# Designing a minibinder against a GrpB family protein

The target is a GrpB family protein from Acidobacteriota.

Target sequence: MPSAPFEIDWEGLAVAFESRSRQITHFFDRQSGEVIQVLERDAEKHTAMSADPRYASVPKDGGERSRGDLEEFAALCDDPSSRRDLEAALSSADFVAAYRAALLRHPKEEARFFQFKERRARERAQEWLTRIGIAFETGTARSDRR

Starting binder sequence: MSEEEKKIFRKYAKVIERLVPNEEFLQVAVIIYLLIKYYFRRGIPDEVGEVAEVYIEDYAEESKKEQ

Predicted complex (target, then binder):
Amino acid sequence: MPSAPFEIDWEGLAVAFESRSRQITHFFDRQSGEVIQVLERDAEKHTAMSADPRYASVPKDGGERSRGDLEEFAALCDDPSSRRDLEAALSSADFVAAYRAALLRHPKEEARFFQFKERRARERAQEWLTRIGIAFETGTARSDRR
Amino acid sequence: MSEEEKKIFRKYAKVIERLVPNEEFLQVAVIIYLLIKYYFRRGIPDEVGEVAEVYIEDYAEESKKEQ
């Protein structure tokens, strides 16, 4: 399939897919590949963009992906001490706080956690773009072929 | 991340600890991490603060509703 003729704002999409903000709606501009943040209080702009087929609103996650991501990252840890701490945290009643404390005890894994979250957000953005019919390359390849 | 990016991230991590409920900390921290990368890559790092504050306020307001 041919590449899209514009540069897709992968960073803006990653933010949009991680956000559960009720005050910000993220719109993908089908013509430019940009992501536009619209505040809830700017109701006129929000209504106009929602009605315009040029823009696609990025879907909001109901929170279920958050725990799933934590489980997946823990399973990917190669260091057994880190993995045990993260998995034990997931058994806590207040598992987000426990998981954060575990990441702070393992700084290398903490850094990898943020990279993992970014990667997953980009993957979700790619899946969504496919569903709404936007062509893109699976990498950030800049073709030198002419 | 550059040292300037890390400094800004650490600043907002402290703000998040104060204002955002523990159960939302990781999500807000990830958003701030991504916003820093976004605006620094675009050459407009001064925009990070205004946008980050919107996200932090939103999650802090959800905390108030639960009280």

Every structure and outcome described here comes from prediction, and none has been measured.

## F9L, F25T and Q27L

Problem: What happens with F9L in binder helix 1, plus F25T and Q27L in helix 2?

Solution: The variant ranks far worse than its parent, the best design so far, and cannot be placed reliably on the target. In the parent, binder Phe9 rests on target Phe114, binder Phe25 lies against target Arg100, and binder Gln27 hydrogen-bonds to target Arg20 and the Glu18 backbone. Losing the rings or the polar amide could explain the drop. The starting design stays.

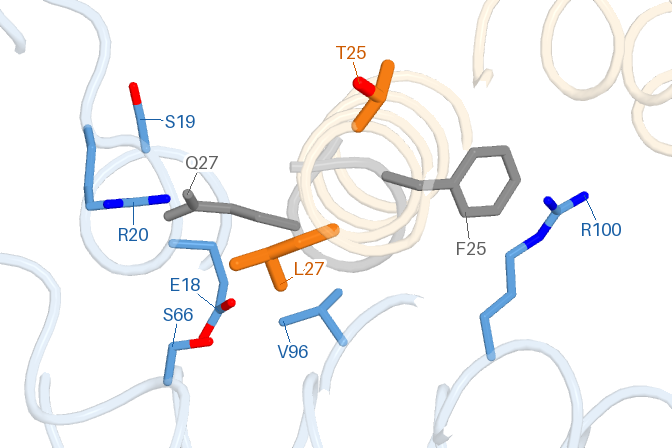
Q27L and F25T overlaid on the parent's pose near target Glu18, Arg20 and Arg100, with old side chains gray, new ones orange and target residues blue. Only one of the repeated predictions is pictured each time, with dashes for its possible hydrogen bonds; the text counts only contacts that most of the models share.

## N22S, L26R and A29I

Problem: How does the binder fare with N22S, L26R and A29I, all in helix 2?

Solution: The set is predicted to be strongly deleterious, leaving the binding mode uncertain. The parent's Asn22 touches target Ala97, its Ala29 meets target Phe114, and its Leu26 nestles among target Val96, Tyr99 and Arg100. Arginine would bring a positive charge into a largely nonpolar patch beside another arginine, a plausible cause, though the other changes may contribute.

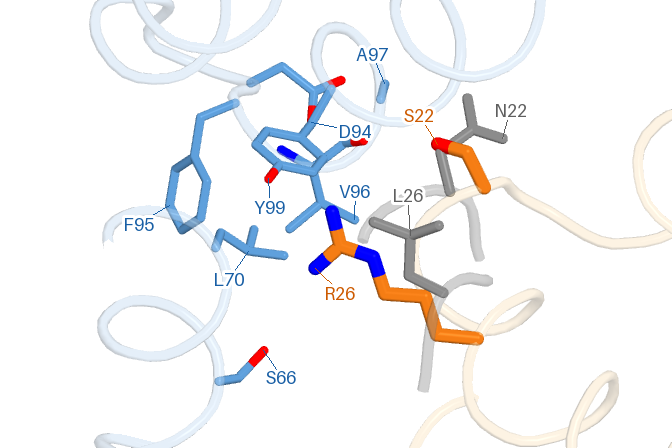
L26R and N22S on the parent's pose, near target Leu70, Val96, Ala97 and Tyr99.

## F9K, L26V and A29V

Problem: What comes of combining F9K in helix 1 with L26V and A29V in helix 2?

Solution: This variant ranks far worse, and no dependable complex emerges. Binder Phe9 and Ala29 both meet target Phe114 in the parent, so the changes put a charge and extra bulk beside that ring. Valine at binder position 26 is also shorter than leucine and may fall short of target Val96 and Tyr99.

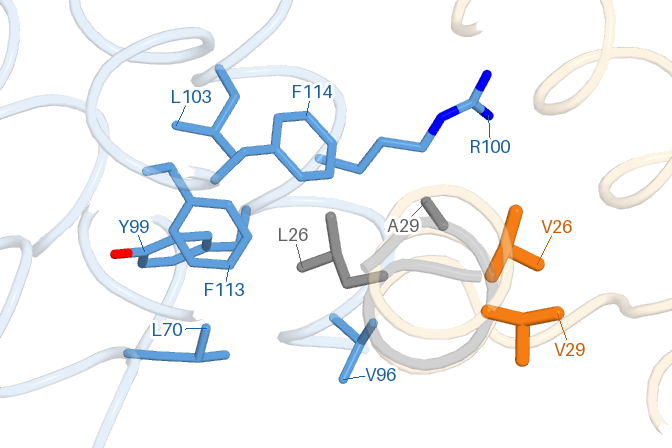
L26V and A29V superimposed on the parent's pose, with target Val96, Tyr99 and Phe114.

## E17Q and L26I

Problem: How do E17Q in helix 1 and L26I in helix 2 affect the design?

Solution: Although both changes conserve size, the pair ranks far worse and has no trustworthy placement. Glutamine lacks the charge behind the salt bridge from binder Glu17 to target Arg100. Isoleucine branches closer to the backbone than leucine and may fit less well against target Val96, Tyr99 and Arg100. Either change could be responsible.

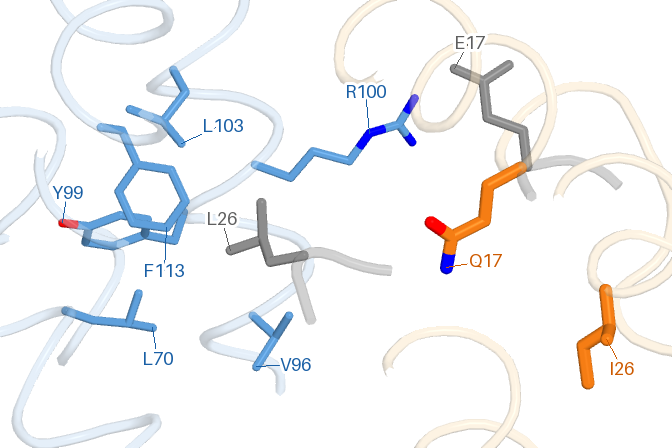
L26I and E17Q laid over the parent's pose, beside target Val96, Tyr99 and Arg100.

## Q27Y and Y59S

Problem: What if helix 2 gains a tyrosine through Q27Y while helix 3 gives one up through Y59S?

Solution: The changes are predicted to be strongly deleterious, and the binder's position becomes unclear. In the parent, binder Gln27 hydrogen-bonds to target Glu18 and Arg20, while binder Tyr59 reaches the backbone of that same arginine. A ring may be too bulky in place of the glutamine, and serine is probably too short to replace the tyrosine.

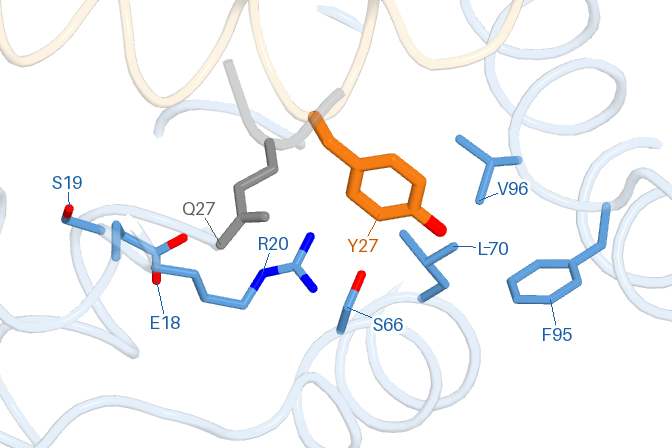
Q27Y on the parent's pose, near target Glu18, Ser19 and Arg20.

## R42K and Y55H

Problem: Where do R42K in helix 2 and Y55H in helix 3 leave the binder?

Solution: The variant ranks better and becomes the parent. Binder Arg42 only grazes target Asp9, whereas Lys42 forms a salt bridge with it. Binder Tyr55 lies against target Val15, Ile24 and His26, hydrogen-bonding to the last; the smaller His55 bonds to target Ser19 instead. Elsewhere, binder Gln27 stops leaning on target Arg20. The new polar contacts may outweigh the lost packing, but neither change is tested alone.

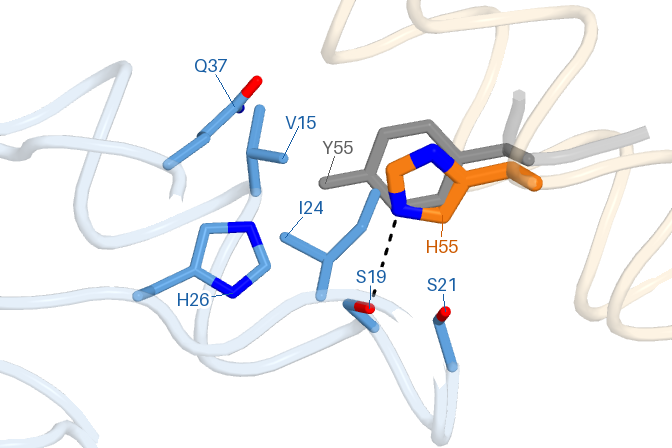
Y55H among target Val15, Ser19, Ile24 and His26.

## F25Y, D58Y and E62Q

Problem: What is the effect of F25Y in helix 2 with D58Y and E62Q in helix 3?

Solution: The combination is predicted to be about neutral, so the parent stays. Binder Tyr25 lies against target Arg100 just as phenylalanine does. Binder Tyr58 trades aspartate's hydrogen bonds to target Ser21 and the Arg22 backbone for packing against target Arg20 and Ser21, and binder Gln62 gives up the salt bridge to target Arg22.

Gains elsewhere may compensate: binder Glu50 pairs with target Arg41, binder His55 settles against target Ser19, and binder Tyr59 hydrogen-bonds to target Arg20.

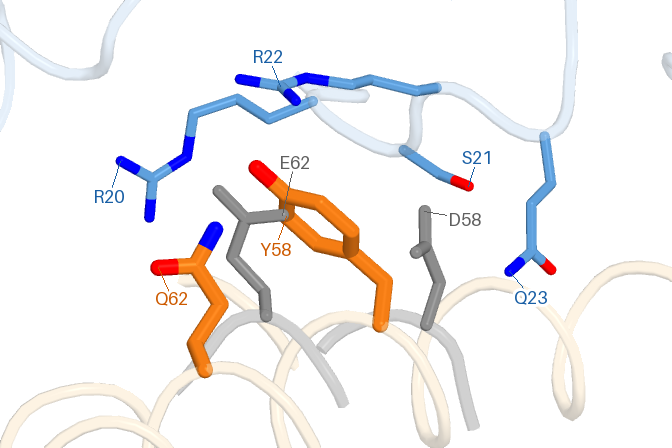
D58Y and E62Q beside target Arg20, Ser21, Arg22 and Gln23.

## F25D, D58W and E62W

Problem: How do the same positions respond to F25D, D58W and E62W?

Solution: This set ranks far worse, with no reliable docking. Aspartate might seem a match for target Arg100, but it removes the flat ring that binder Phe25 lays against that side chain. The tryptophans replace acidic groups that bond to target Ser21 and Arg22, and they may crowd this polar loop.

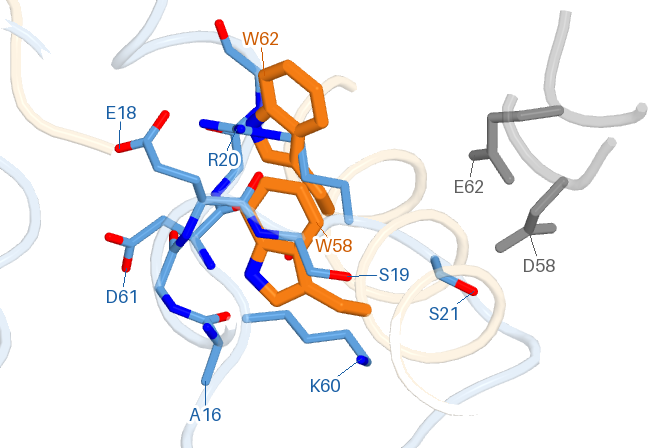
D58W and E62W overlaid on the parent's pose, near target Glu18, Ser19, Arg20 and Ser21.

## G49K, V54I and K65E

Problem: What do G49K, V54I and K65E, all in helix 3, do together?

Solution: They are predicted to be beneficial and are carried forward. Binder Ile54 keeps valine's contacts with target Gln23 and Ile24 while offering a little more nonpolar surface. Binder positions 49 and 65 make no lasting contact before or after. Binder Tyr38 gains packing against target Val15, and binder His55 against target Ser21, while binder Asp58 loses its packing against target Gln23. Replacing glycine may steady the helix, but the contacts do not single out a cause.

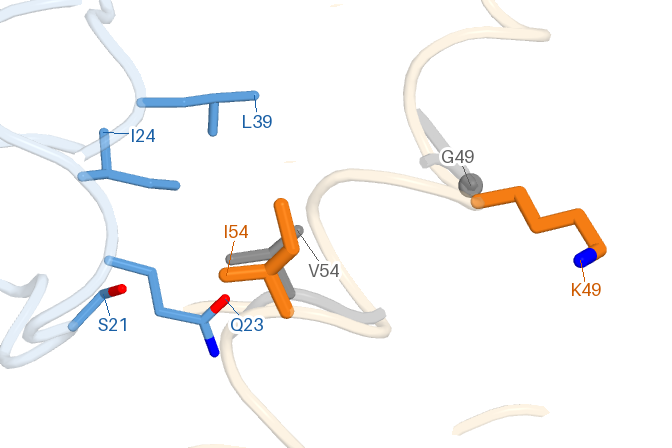
V54I and G49K, shown with target Gln23, Ile24 and Leu39.

## L35F and R41K

Problem: How does helix 2 take L35F and R41K?

Solution: The variant ranks far worse, and its modelled placement is unreliable. In the parent, binder Leu35 touches target Val15, and binder Arg41 lies along target Glu11 in a salt bridge. Phenylalanine may be too large for its space, while lysine keeps the charge but lacks arginine's broad hydrogen-bonding head.

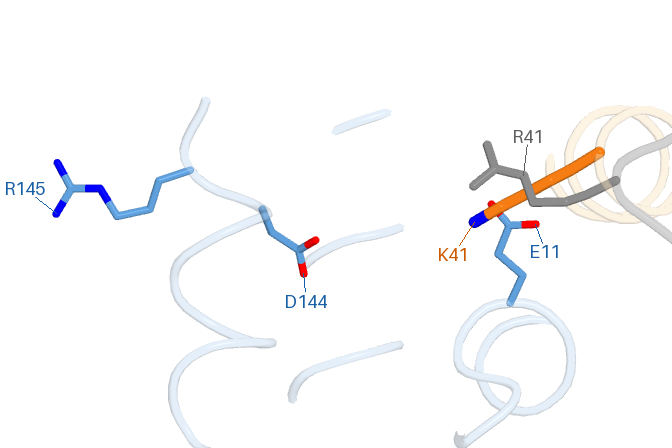
Binder change R41K with target Glu11, Asp144 and Arg145.

## F25H and Y39W

Problem: What follows from exchanging rings in helix 2 through F25H and Y39W?

Solution: A strongly deleterious effect is predicted, with no well-defined complex. Histidine offers target Arg100 a smaller, more polar face than binder Phe25 does. Binder Tyr39 hydrogen-bonds to target Gln37, a link that the bulkier tryptophan, having no hydroxyl, may be unable to reproduce.

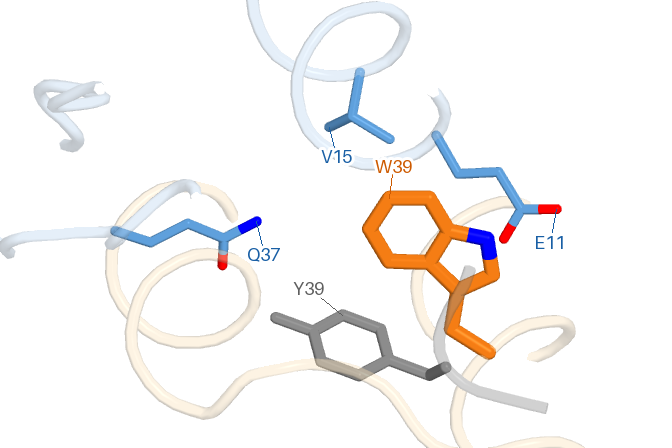
Y39W on the parent's pose, near target Glu11, Val15 and Gln37.

## E23M and I54N

Problem: How does a variant with E23M in helix 2 and I54N in helix 3 compare?

Solution: It ranks far worse and finds no convincing position on the target. Binder Glu23 only skims target Asp94 and Val96, whereas binder Ile54 sits against target Gln23 and Ile24. Polar asparagine probably suits that spot poorly, though the loss of charge at binder position 23 could also matter.

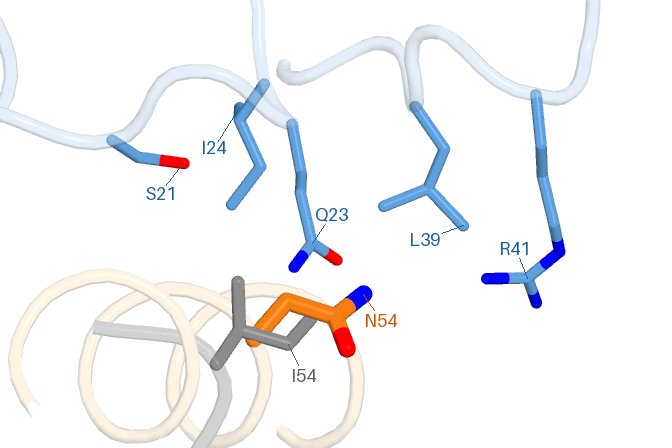
I54N beside target Gln23, Ile24 and Leu39.

## E23R and F25M

Problem: What results from E23R and F25M, near the start of helix 2?

Solution: The pair is predicted to be strongly deleterious, and the interface is left unresolved. Flexible methionine may cover target Arg100 less well than the ring of binder Phe25. Arginine at binder position 23 could in principle pair with target Asp94, yet both variants that replace Glu23 rank far worse. Its faint contacts offer no explanation, and each variant carries another change.

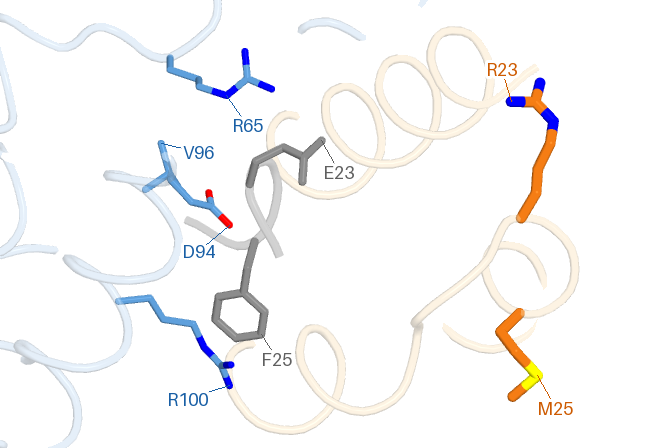
E23R and F25M superimposed on the parent's pose, with target Arg65, Asp94, Val96 and Arg100.

## Q27S, Y33H and K42R

Problem: What happens when helix 2 receives Q27S, Y33H and the reversal K42R?

Solution: The variant ranks far worse, although its contacts at these positions change little. Binder Gln27 brushes target Glu18, Glu64 and Arg65, while Ser27 makes no persistent contact. Binder His33 still meets target Phe114, and binder Arg42 keeps lysine's salt bridge to target Asp9. These contacts do not explain so large a drop.

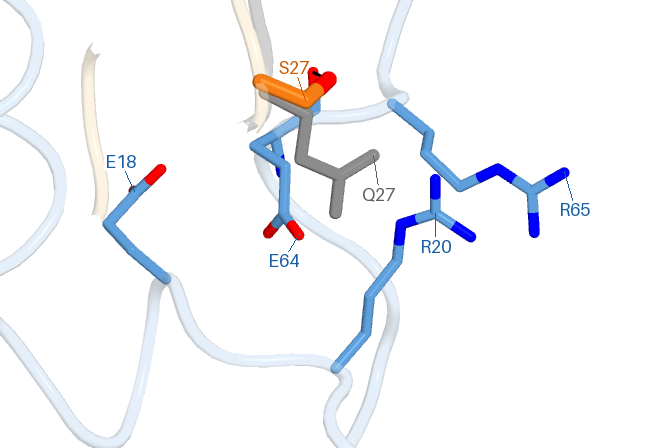
Q27S near target Glu18, Arg20, Glu64 and Arg65.

## E17Y, F25Y and K37A

Problem: How does E17Y in helix 1 combine with F25Y and K37A in helix 2?

Solution: Together they rank far worse, with no credible bound arrangement. The changes remove the salt bridges from binder Glu17 to target Arg100 and from binder Lys37 to target Glu118. Since F25Y also appears in a neutral variant, the lost charge pairs are the likelier cause.

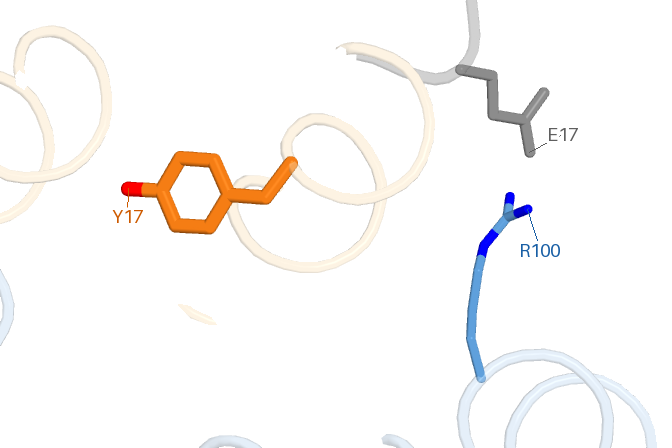
E17Y laid over the parent's pose, next to target Arg100.

## L26Y, I31A and L34E

Problem: What do L26Y, I31A and L34E along helix 2 mean for the design?

Solution: They are predicted to be strongly deleterious, and the binder cannot be placed with confidence. Tyrosine may overfill the site of binder Leu26 among target Leu70, Val96, Tyr99 and Arg100. Alanine removes most of the side chain that binder Ile31 sets against target Glu18 and Ser19. Binder Leu34 contacts target Ala14, Val15, Glu18 and Glu118, so a glutamate there would probably be repelled.

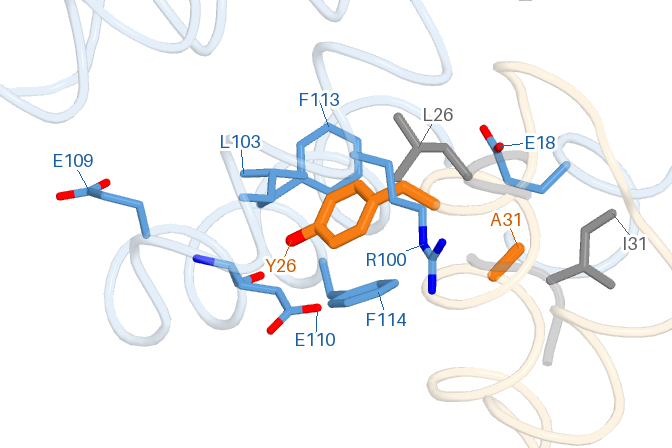
L26Y and I31A on the parent's pose, with target Glu18, Arg100, Leu103 and Phe113.

## E24S, Q27M and R41Y

Problem: Where does a variant carrying E24S, Q27M and R41Y in helix 2 rank?

Solution: It ranks far worse, and its docking is doubtful. In the parent, binder Glu24 forms a salt bridge with target Arg65, as binder Arg41 does with target Glu11. Neither serine nor tyrosine carries the necessary charge. Methionine at binder position 27 may also be ill suited to the charged surroundings of target Glu18, Glu64 and Arg65.

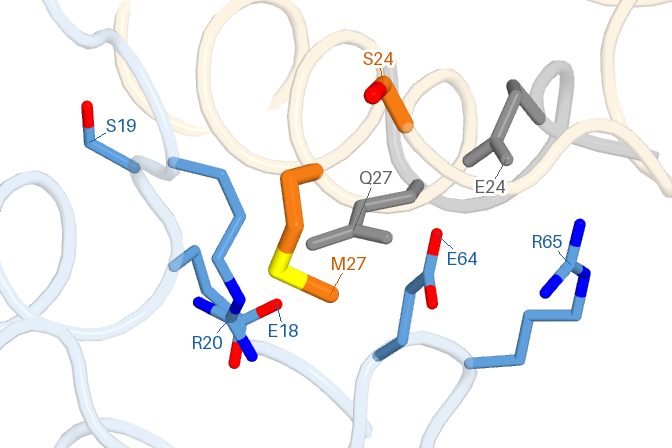
Q27M and E24S overlaid on the parent's pose, near target Glu18, Arg20, Glu64 and Arg65.

## L26K, K37I and D58N

Problem: What is predicted for L26K and K37I in helix 2 with D58N in helix 3?

Solution: The set is predicted to be strongly deleterious, with no clear binding mode. Lysine puts a charge where binder Leu26 meets target Leu70 and Val96, while isoleucine removes the charge that pairs binder Lys37 with target Glu118. Asparagine may also alter the hydrogen bonds from binder Asp58 to target Ser21, Arg22 and Gln23. Any of these could contribute.

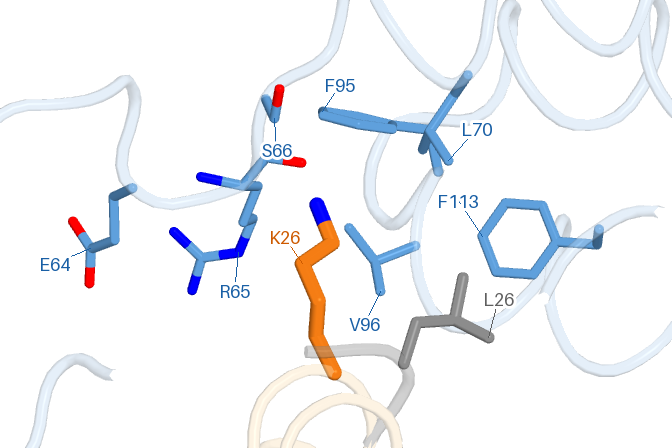
L26K on the parent's pose, among target Leu70, Phe95, Val96 and Phe113.

## N22P, Q27D and L35I

Problem: How does the binder respond to N22P, Q27D and L35I in helix 2?

Solution: The variant ranks better, and its changes are kept. Where binder Gln27 makes only glancing contacts, Asp27 forms a salt bridge with target Arg20. Binder Pro22, like the asparagine it replaces, just grazes target Ala97 and may stiffen the start of the helix. Binder Ile35 touches target Val15 more lightly than leucine does.

Elsewhere, binder Glu24 pairs with target Arg20, binder Ile31 reaches target Val15, and binder Tyr59 bonds to the backbone of target Glu18. Binder Leu34 loses target Val15, and binder Glu62 its bridge to target Arg22. Gathering negative charge around target Arg20 is a plausible source of the gain, but no change is isolated.

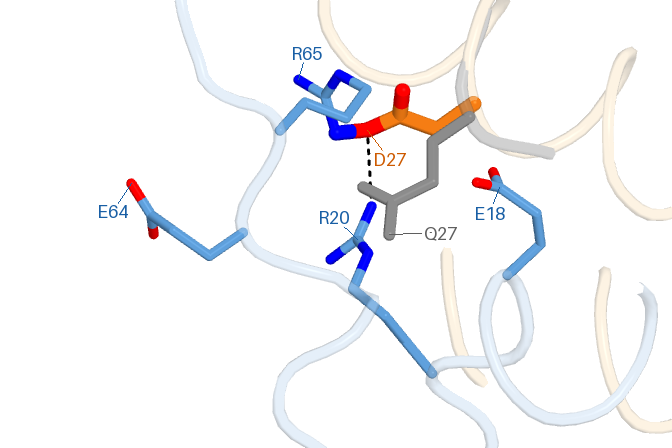
Q27D with target Glu18, Arg20, Glu64 and Arg65.

## What this target wants from a binder

The best design carries N22P, Q27D, L35I, R42K, G49K, V54I, Y55H and K65E. It ranks far better than the start, and its interface is predicted with confidence.

Final binder sequence: MSEEEKKIFRKYAKVIERLVPPEEFLDVAVIIYLIIKYYFRKGIPDEVKEVAEIHIEDYAEESKEEQ

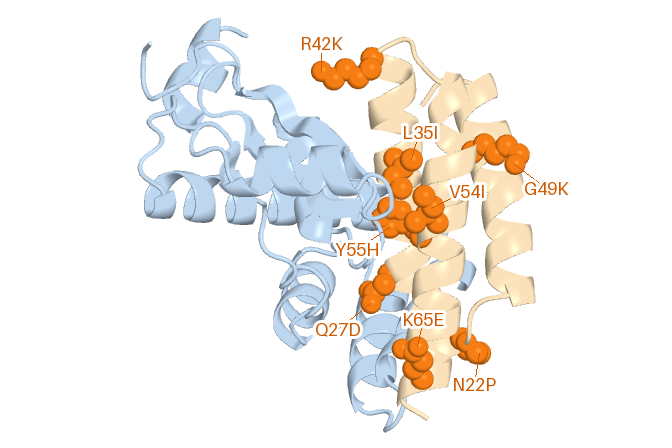
The whole final complex, with the target pale blue, the binder pale orange and side chains that differ from the start as orange spheres.

The predictions favor a nonpolar core along binder helix 2. Binder Leu26 fits among target Leu70, Val96, Tyr99 and Arg100, and every variant replacing it ranks far worse. Binder Phe9, Ala29, Val30 and Tyr33 gather around target Phe114, while binder Ile31, Leu34 and Tyr38 cover the target helix bearing Val15 and Glu18. At binder position 25, phenylalanine, or perhaps tyrosine, suits target Arg100.

Around this core, the predictions favor complementary charges: binder Glu24, Asp27 and Glu62 for target Arg20, and binder Glu17, Lys37 and Arg41 for target Arg100, Glu118 and Glu11, respectively. In helix 3, they favor nonpolar Ile54 against target Ile24, with binder His55, Asp58 and Tyr59 hydrogen-bonding to the target stretch from Glu18 to Gln23.

Because the changes come in groups, lessons about single positions remain inferences. With that limit, the predictions argue against charging or reshaping the nonpolar core, placing large or nonpolar side chains at binder position 27, and removing the salt bridges made by binder Glu17, Lys37 and Arg41.